The target is an AcrR family transcriptional regulator from Anaerosolibacter, possibly a single domain of the full protein. Its binding site is a broad surface where helices rich in aromatic and aliphatic side chains meet long loops of mixed charged and nonpolar residues. The starting design was a 63-residue minibinder with three helices.

Target sequence: MNQKVNKKHEILKASMKIFALKGYHNTKIEDIAIEAGIGKGTVYQYFESKIQLFEEMVLYYIESYKEEIVEIIDENISLEEKLLKVANKNSKHVAEHFDMAEKIDVRENIISNEMKSKMLRKKEEIFSILECAIDQAIENGEVRNDLDKEVVISTFFGAVNVYCAGRYQRNNTMKAYVDPTPVVMFLMRALNK

Starting binder sequence: SSSARRRLASTFSRIIRARSADRAFSLLRLAFDVVGESDDDDDVEELIEVIPPLIIYIFFNYF

Folding the sequences together gives this model.
Amino acid sequence: MNQKVNKKHEILKASMKIFALKGYHNTKIEDIAIEAGIGKGTVYQYFESKIQLFEEMVLYYIESYKEEIVEIIDENISLEEKLLKVANKNSKHVAEHFDMAEKIDVRENIISNEMKSKMLRKKEEIFSILECAIDQAIENGEVRNDLDKEVVISTFFGAVNVYCAGRYQRNNTMKAYVDPTPVVMFLMRALNK
Amino acid sequence: SSSARRRLASTFSRIIRARSADRAFSLLRLAFDVVGESDDDDDVEELIEVIPPLIIYIFFNYF
Repeated sequence: MNQKVNKKHEILKASMKIFALKGYHNTKIEDIAIEAGIGKGTVYQYFESKIQLFEEMVLYYIESYKEEIVEIIDENISLEEKLLKVANKNSKHVAEHFDMAEKIDVRENIISNEMKSKMLRKKEEIFSILECAIDQAIENGEVRNDLDKEVVISTFFGAVNVYCAGRYQRNNTMKAYVDPTPVVMFLMRALNK
Repeated sequence: SSSARRRLASTFSRIIRARSADRAFSLLRLAFDVVGESDDDDDVEELIEVIPPLIIYIFFNYF
């Protein structure tokens, strides 16, 4: 029912806030319930555990990211400008020096099969949205019409992520922003007629 | 710069180097812990804004 979906989303919004304020390990389901204005038992109607709630919160964030991409693709701007805006959503990071020699002992959990399936489905949805943008650009004469769209989109995300990540790590110094323009411009040379 | 900022930058760098989705996702939980442990002298809003890029990176590189 719509009320169940709205309640689930309110719990997810509360969890994003509380996990950020208290951290994952220090957060209890009760903290999230209080923030959402509901009982702990009500949270358990929607989520089996804290780890499942965290997984669903991550998926909820990715849904929001997808909606932002839809908004960009719907703008009356060039494909180049759309790709620059999408790429810039991943460019922010904390400016800081770090020491990679420090050992971190992180206790691993296995991601649920349900989570993996939902991630793959979400990735397919995002690819489809960008394919529509490429189709429009082809129809408008912006880009060449002999493109393998999946290759284009995979190259775009892969190159942007690798380039930005490499720049973040250089000289043990993280930058607050890495400009993805060189990557997007390189890709556009391959796409332009 | 603070200890929280350095630990968050280190955590992000380790996510980039992770060899599995399970490890990357576990490190994401650590990133939340690092932000949650920040003190009053930290710009908590600035630290929180680092989380979305980490999620998006994990999404595209491990799934």

All structures and binding outcomes here were computed, and none was measured. Each trial altered the running best, initially the starting design, and was compared with it. Substitutions always refer to the binder, and their contact partners belong to the target.

## Trial 1

Arg6Ser/Phe32Asp/Ile55Val sharply decreased predicted affinity and was dropped. No reliable binding pose emerged. In the starting design, Arg6 had formed a salt bridge with target Glu96, Ile55 had touched Tyr61 and Ile62, and Phe32 had rested against Phe19, Ala20, Phe54 and Met57. Placing a carboxylate in that nonpolar patch was probably costly, although the other substitutions may have contributed.

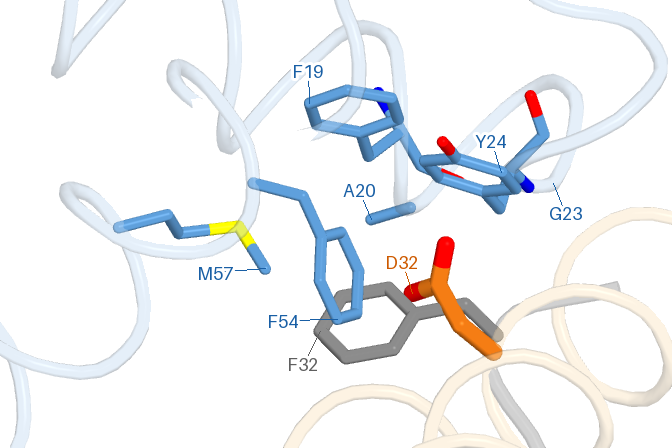
Phe32Asp near target Phe19, Ala20, Phe54 and Met57, with the old side chain gray, the new one orange and target residues blue. These views use one predicted model apiece and draw its polar contacts as dashes; the text goes by what most predictions agree on, which may be fewer bonds.

## Trial 2

With Ala9Leu/Phe12Leu/Arg29Lys/Phe63Asn, predicted affinity fell steeply, and the starting design stayed. The variant could not be placed confidently on the target. Ala9 and Phe12 had both met target Met174, Arg29 had hydrogen-bonded to Asn109, and Phe63 had lain against Ile111, Lys116 and Met119. Crowding at position 9 and the removal of aromatic rings are plausible causes that could not be separated.

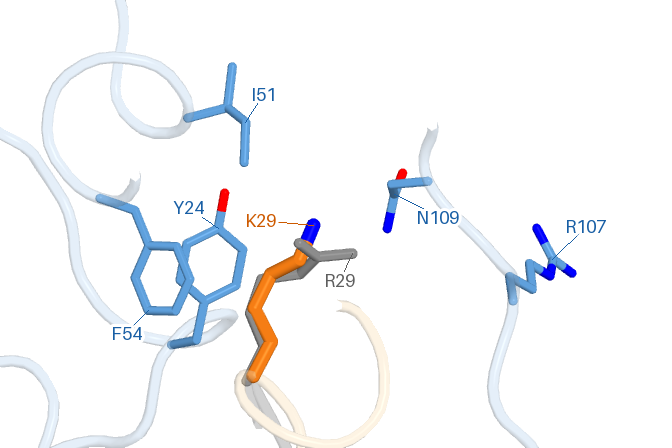
Arg29Lys beside target Tyr24, Ile51, Phe54 and Asn109.

## Trial 3

Ser10Arg/Arg14Ala/Arg23Glu/Arg29Pro underperformed in silico and was not kept. Arg10 gained a salt bridge with target Glu102, while Ala14 gave up a hydrogen bond to that residue's backbone. Glu23 replaced a salt bridge to target Glu108 with a close pairing of negative charges. Pro29 still touched Tyr24 and Phe54, but proline lacks the amide hydrogen that a helix needs. Repulsion and strain in helix 2 may have outweighed the gain.

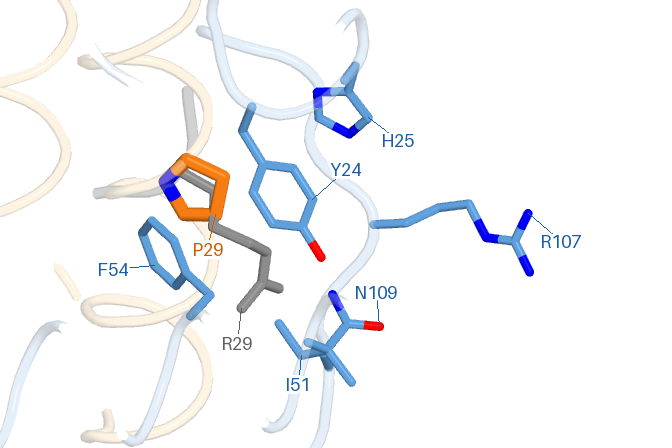
Arg29Pro with target Tyr24, Phe54 and Asn109.

## Trial 4

Ala21Ser/Arg29Ile/Pro52Lys/Pro53His increased predicted affinity and became the running best. Pro53 had only grazed the target, whereas His53 settled along the loop from Asn90 to His93 and hydrogen-bonded to the backbone of Asn90 and Lys92. Ile29 lost the hydrogen bond to target Asn109 but offered a nonpolar surface to Tyr24 and Phe54. Lys52 kept the contact with Tyr61, and Ser21 remained peripheral. Removing both prolines may also have steadied helix 3, though no substitution was tested alone.

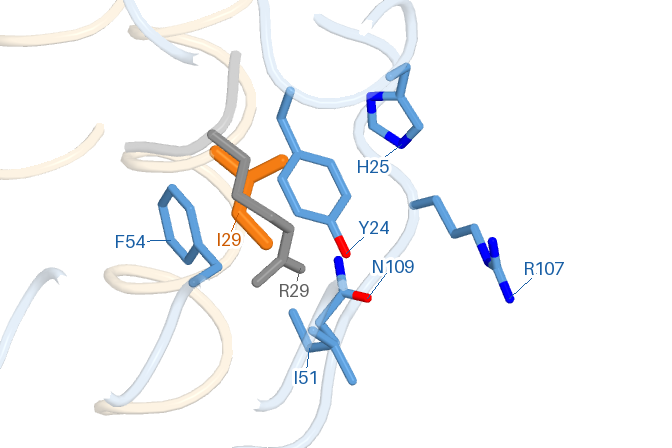
Arg29Ile among target Tyr24, Ile51, Phe54 and Asn109.

## Trial 5

Ser21Lys/Asp33Trp/Val50Met/Lys52Phe was expected to be a much weaker binder and was discarded. No dependable pose was found. Asp33, in helix 2, had hydrogen-bonded to the backbone of target Tyr24 and His25 and to the His25 side chain, an arrangement that bulky tryptophan is unlikely to reproduce. Added bulk beside target Val94 and Tyr61, from Met50 and Phe52, may also have interfered.

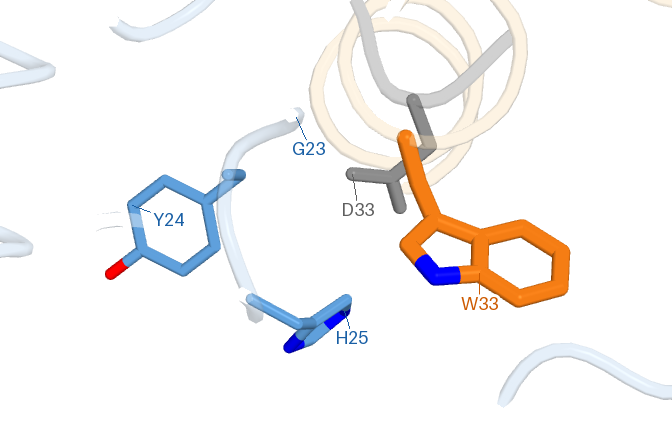
Asp33Trp next to target Gly23, Tyr24 and His25.

## Trial 6

Predicted affinity fell a long way with Val35Asp/Lys52Ile/His53Gln, so the running best stood. Gln53 retained only Lys92 from the target loop that histidine had engaged, which suggests that the ring fitted there better. Ile52 still met Tyr61, while Asp35 had no lasting partner. Binder Arg5 also lost its hold on target Ala95 and Glu96.

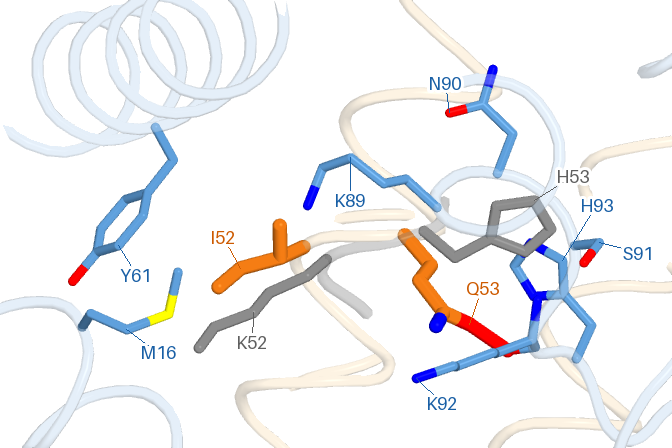
His53Gln and Lys52Ile with target Tyr61 and the stretch from Lys89 to His93.

## Trial 7

Arg5Met/Ser13Phe/Phe32Leu/Val35Tyr underperformed badly in silico and was set aside. Leu32 reached target Phe19 and Phe54 but no longer Met16, Ala20 or Met57, apparently underfilling the patch. In helix 1, Phe13 met Tyr168, Gln169 and Asn172 instead of Phe98 and Met100, and Met5 could not maintain the salt bridge to Glu96. Tyr35 hardly engaged the target.

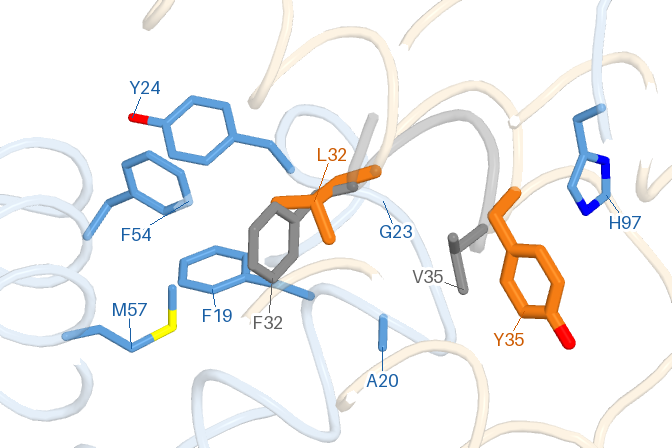
Phe32Leu and Val35Tyr near target Phe19, Ala20, Phe54 and Met57.

## Trial 8

Arg5Asn/Arg6His/Phe25Gln/Tyr57Thr brought a large decrease in predicted affinity and was not adopted. The binder shifted, with positions 5 and 6 leaving their salt bridges to target Glu96 for the vicinity of Asn172. Gln25 hydrogen-bonded to Glu55 but lost Phe54 and Met115, probably a poor exchange in such nonpolar surroundings. The shorter Thr57 no longer reached target Asn161.

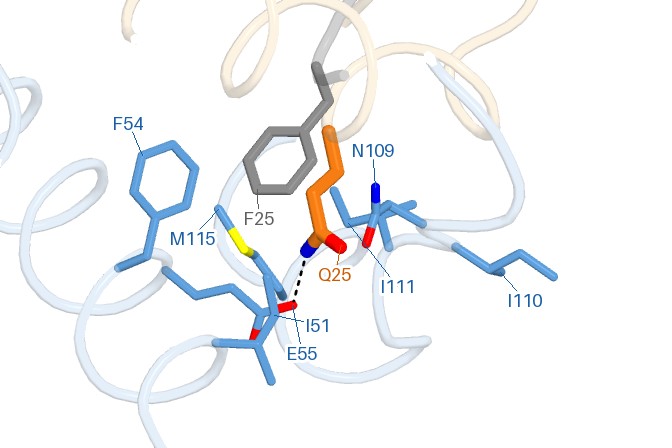
Phe25Gln beside target Phe54, Glu55, Ile111 and Met115.

## Trial 9

For Ser2Phe/Asp33Ala/Lys52His/Phe60Leu, predicted affinity fell heavily, leaving the running best unchanged. Ala33 lost the hydrogen bonds to target Tyr24 and His25, which a methyl group cannot make, and this seems the likeliest cause. Leu60 kept Phe157 but gave up Tyr65 and Ile126. Phe2 and His52 had the same partners as their predecessors.

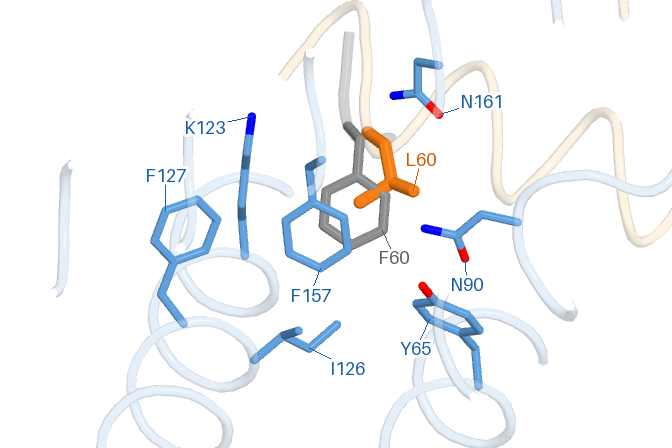
Phe60Leu among target Tyr65, Lys123, Ile126 and Phe157.

## Trial 10

Ser13Ala/Val44Arg/Phe59Leu was expected to be a stronger binder and became the running best. Leu59 kept target Ile62, Met119 and Lys123 while releasing Lys122 and Ile126. Its neighbor, Phe60, now lay against Lys123, Ile126, Phe127 and Phe157, so the smaller residue may have let the end of helix 3 seat better. The long Arg44 side chain reached target Leu21, and Ala13, which favors helix formation, retained Phe98. The gain belonged to the set as a whole.

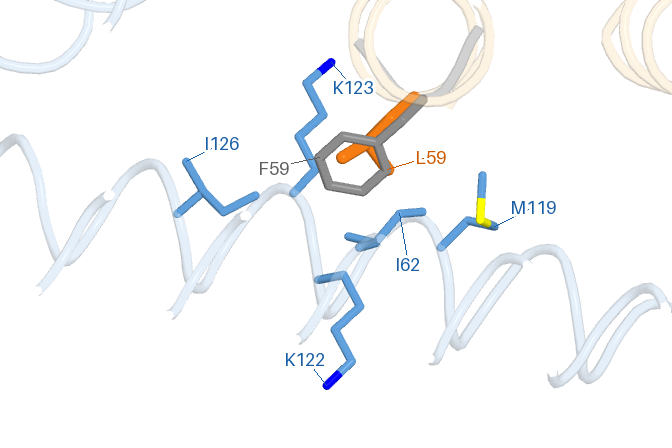
Phe59Leu with target Ile62, Met119, Lys123 and Ile126.

## Trial 11

Arg14Ala/Phe25Trp/Lys52Gly/Phe60Leu left predicted affinity essentially unchanged and was not carried forward. Trp25 preserved the phenylalanine's contacts and added target Asn109, suggesting room for a larger ring. Ala14 lost its backbone hydrogen bonds to the target, Gly52 only brushed Tyr61, and Leu60 lost Ile126 and Phe127. Either these losses were cheap or gains offset them. The tolerance of Leu60 here added to the suspicion on Asp33Ala in trial 9.

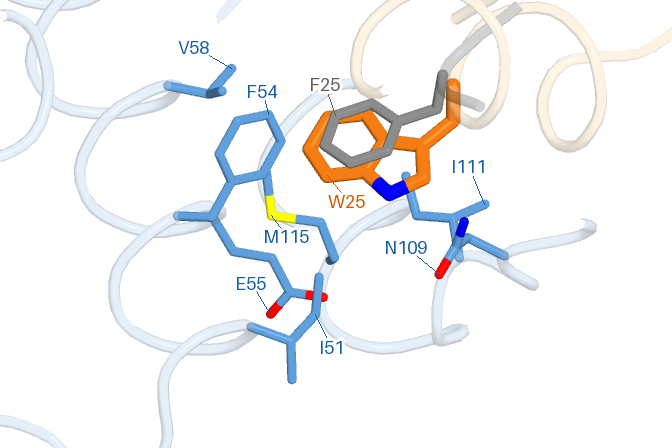
Phe25Trp against target Phe54, Val58, Asn109, Ile111 and Met115.

## Trial 12

Asp22Arg/Phe32Met/Val50Met/Tyr57Ile fell far short of the running best in silico and was dropped. Arg22 gained a salt bridge with target Glu108, but it brought a positive charge near Lys116, the aspartate's former partner, and lost the hydrogen bond to the Ile111 backbone. Met32 did not reach target Met16 or Met57, again suggesting that a flexible chain substitutes poorly for the ring. Met50 and Ile57 kept the existing partners.

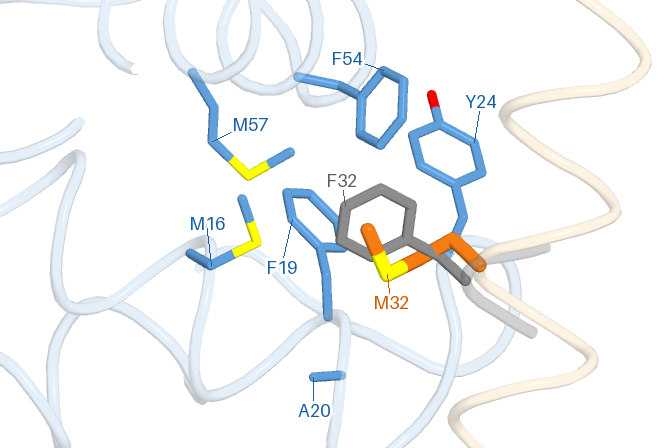
Phe32Met near target Met16, Phe19, Phe54 and Met57.

## Trial 13

Predicted affinity held roughly level with Arg5Ser/Arg14Ala/Arg17Ser/Gly36Ala, and the running best was retained. Ser5 still touched target Glu96 and Ala14 still touched Ile104, although positions 14 and 17 both lost Met100. Ala36 gained a backbone hydrogen bond with target Ala20 and a contact with Lys22. These arginines of helix 1 therefore seemed to contribute little, unless Ala36 compensated for them.

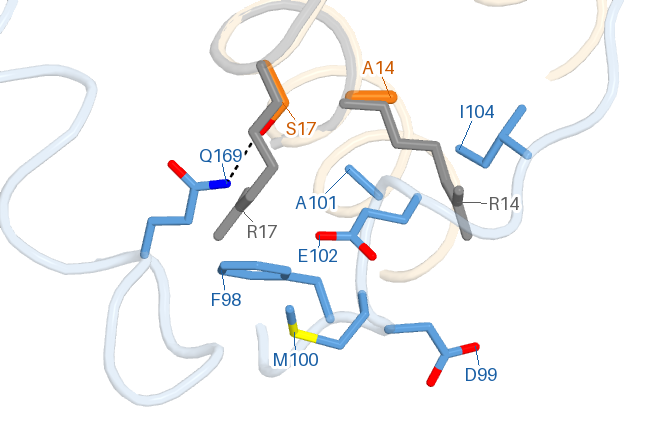
Arg14Ala and Arg17Ser beside target Met100, Ala101, Glu102 and Ile104.

## Trial 14

Phe12Asp/Arg23Gln/Phe63Asp decreased predicted affinity substantially and was discarded. Asp12 hydrogen-bonded to target Tyr168 but lost His93. Asp63, at the binder's C-terminus, abandoned Ile111, Lys116 and Met119. Both substitutions put a small charged group where a ring had covered the target, probably at the expense of hydrophobic burial. Position 23 had been only lightly engaged beforehand.

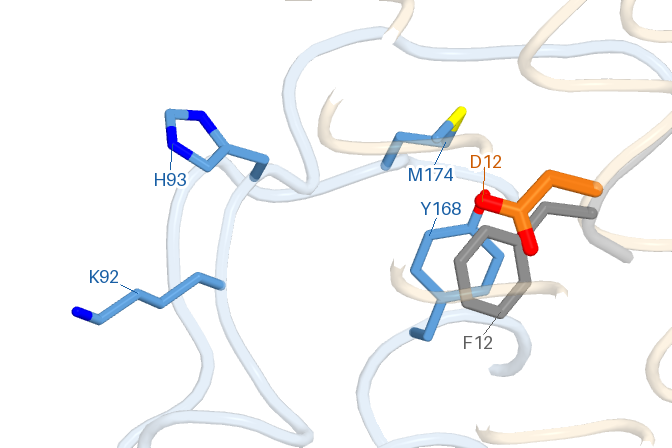
Phe12Asp with target His93, Tyr168 and Met174.

## Trial 15

Ser3Pro/Arg14Ala/Asp43Glu/Ile51Leu outperformed the running best in silico and replaced it. The substituted residues' contacts did not explain why: Pro3 and Glu43 stayed clear of the target, Leu51 skimmed Ala20, and Ala14 kept only Ile104. Nearby, binder Ser10 gained a hydrogen bond to target Glu102, and binder Arg23 gained one to the Ile104 backbone. Glutamate and leucine also suit helices better than aspartate and isoleucine, so the benefit may have been indirect. Arg14Ala had appeared earlier without a net gain.

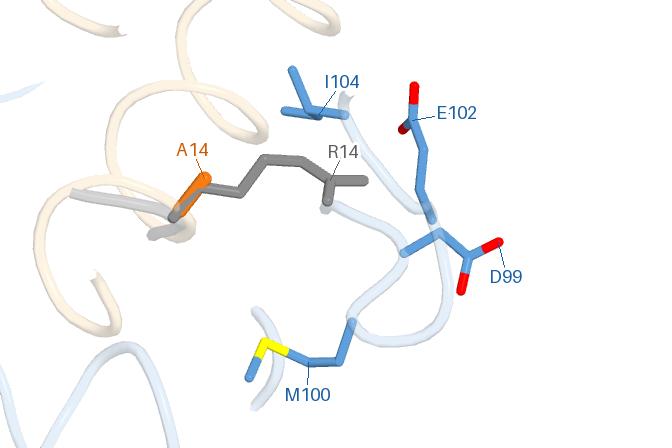
Arg14Ala next to target Met100, Glu102 and Ile104.

## Trial 16

With Phe25Tyr/Leu27Glu/Phe32Asn, the design was expected to be a far weaker binder, and it was not kept. No credible pose remained. All three helix 2 positions had faced largely nonpolar target surface: Phe25 at Phe54 and Val58, Leu27 at Ile104 and Val106, and Phe32 around Phe19. Burying polar groups there would probably cost more in lost hydration than it returned.

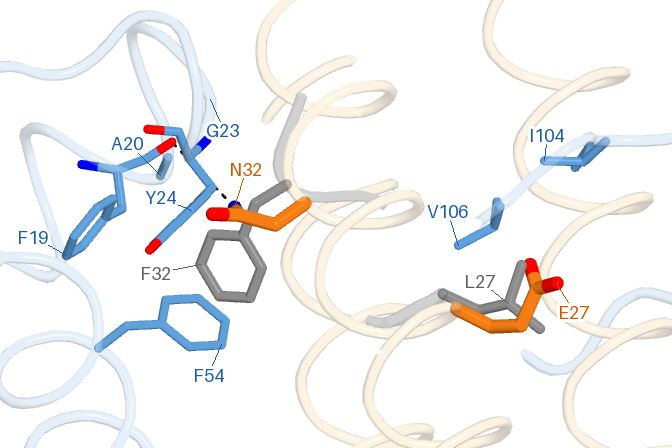
Phe32Asn and Leu27Glu with target Phe19, Phe54, Ile104 and Val106.

## Trial 17

Arg5His/Ser10Met/Arg17Tyr lowered predicted affinity, and the running best stayed. Met10 traded the hydrogen bond to target Glu102 for contact with Phe98, while His5 and Tyr17 made only glancing contacts. Binder Phe12 and Ile16 also lost target Met174 and Ala165, respectively. Since serines at positions 5 and 17 had been tolerated, a poorer fit of helix 1 seems more likely than a need for arginine.

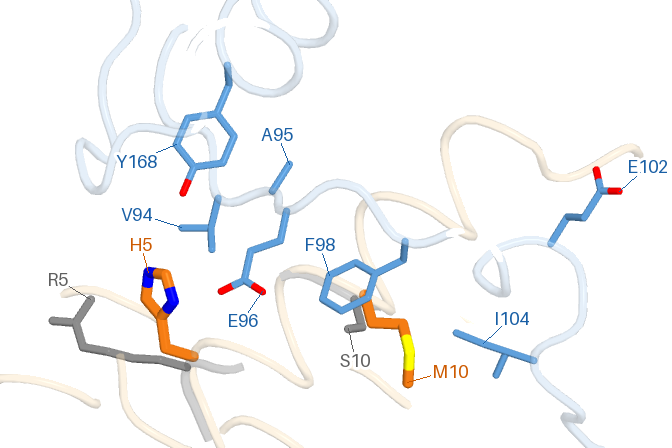
Ser10Met and Arg5His near target Val94, Phe98 and Glu102.

## Trial 18

Predicted affinity fell markedly with Ala14Ser/Phe25Arg/Leu47Met/Tyr62Asn, which was dropped. Arg25 formed a salt bridge with target Glu55 but lost Phe54, Val58, Ile111 and Met115. As with glutamine, a polar interaction apparently could not replace the ring's packing. Met47 lost target Val94, Ser14 loosened from Ile104, and position 62 remained away from the target.

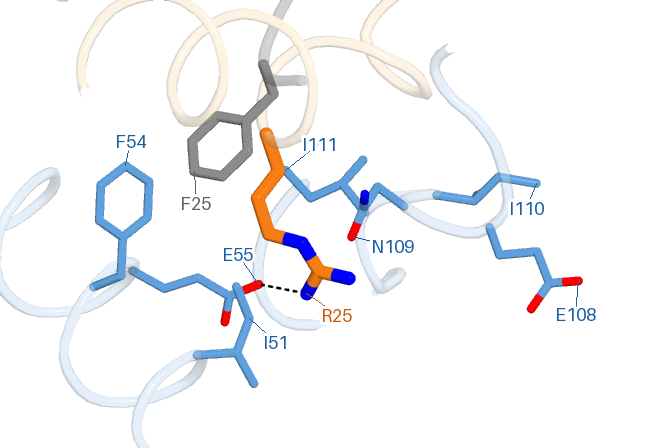
Phe25Arg beside target Ile51, Phe54, Glu55 and Ile111.

## The overall best

The design from trial 15 was the overall best, carrying the substitutions of trials 4, 10 and 15. It was expected to be a much stronger binder than the starting design, and its interface was modelled with confidence.

Final binder sequence: SSPARRRLASTFAAIIRARSSDRAFSLLILAFDVVGESDDDDEREELIEVLKHLIIYILFNYF

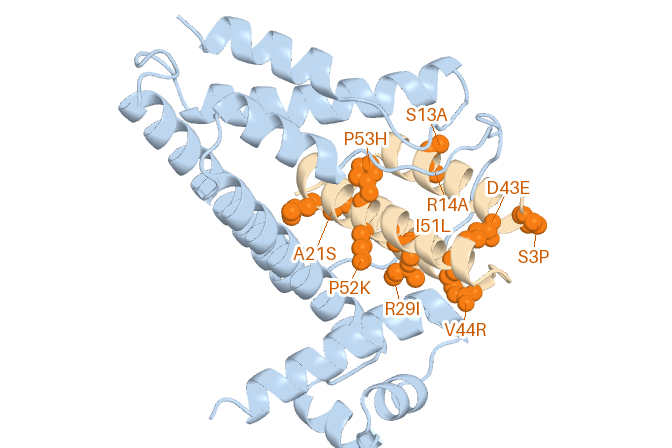
The final complex, with the target pale blue, the binder pale orange and side chains that differ from the start as orange spheres.

## What the predictions favor

Although substitutions were always tested in groups, the predictions favored aromatic anchors on binder helix 2. Phe32 covered the target patch around Phe19, Phe54 and Met57, and every variant replacing it fared far worse. Position 25 suited phenylalanine, or possibly tryptophan, against target Phe54, Val58, Ile111 and Met115. Binder Phe12 and Phe63 also appeared worth keeping, along with nonpolar Leu27 and Ile29. On helix 3, Leu59 beside Phe60 suited the surface running from target Ile62 to Phe157.

The favored polar residues gripped the target's backbone: binder Asp33 at Tyr24 and His25, His53 at Asn90 and Lys92, and Asp22 at Ile111, with a salt bridge to Lys116. Small residues suited binder positions 13 and 14, and the arginines at 5, 14 and 17 seemed dispensable. The predictions argued against polar replacements for the aromatic anchors, proline within helix 2, and charge reversals at binder positions 22 and 23, even in variants that gained a new salt bridge.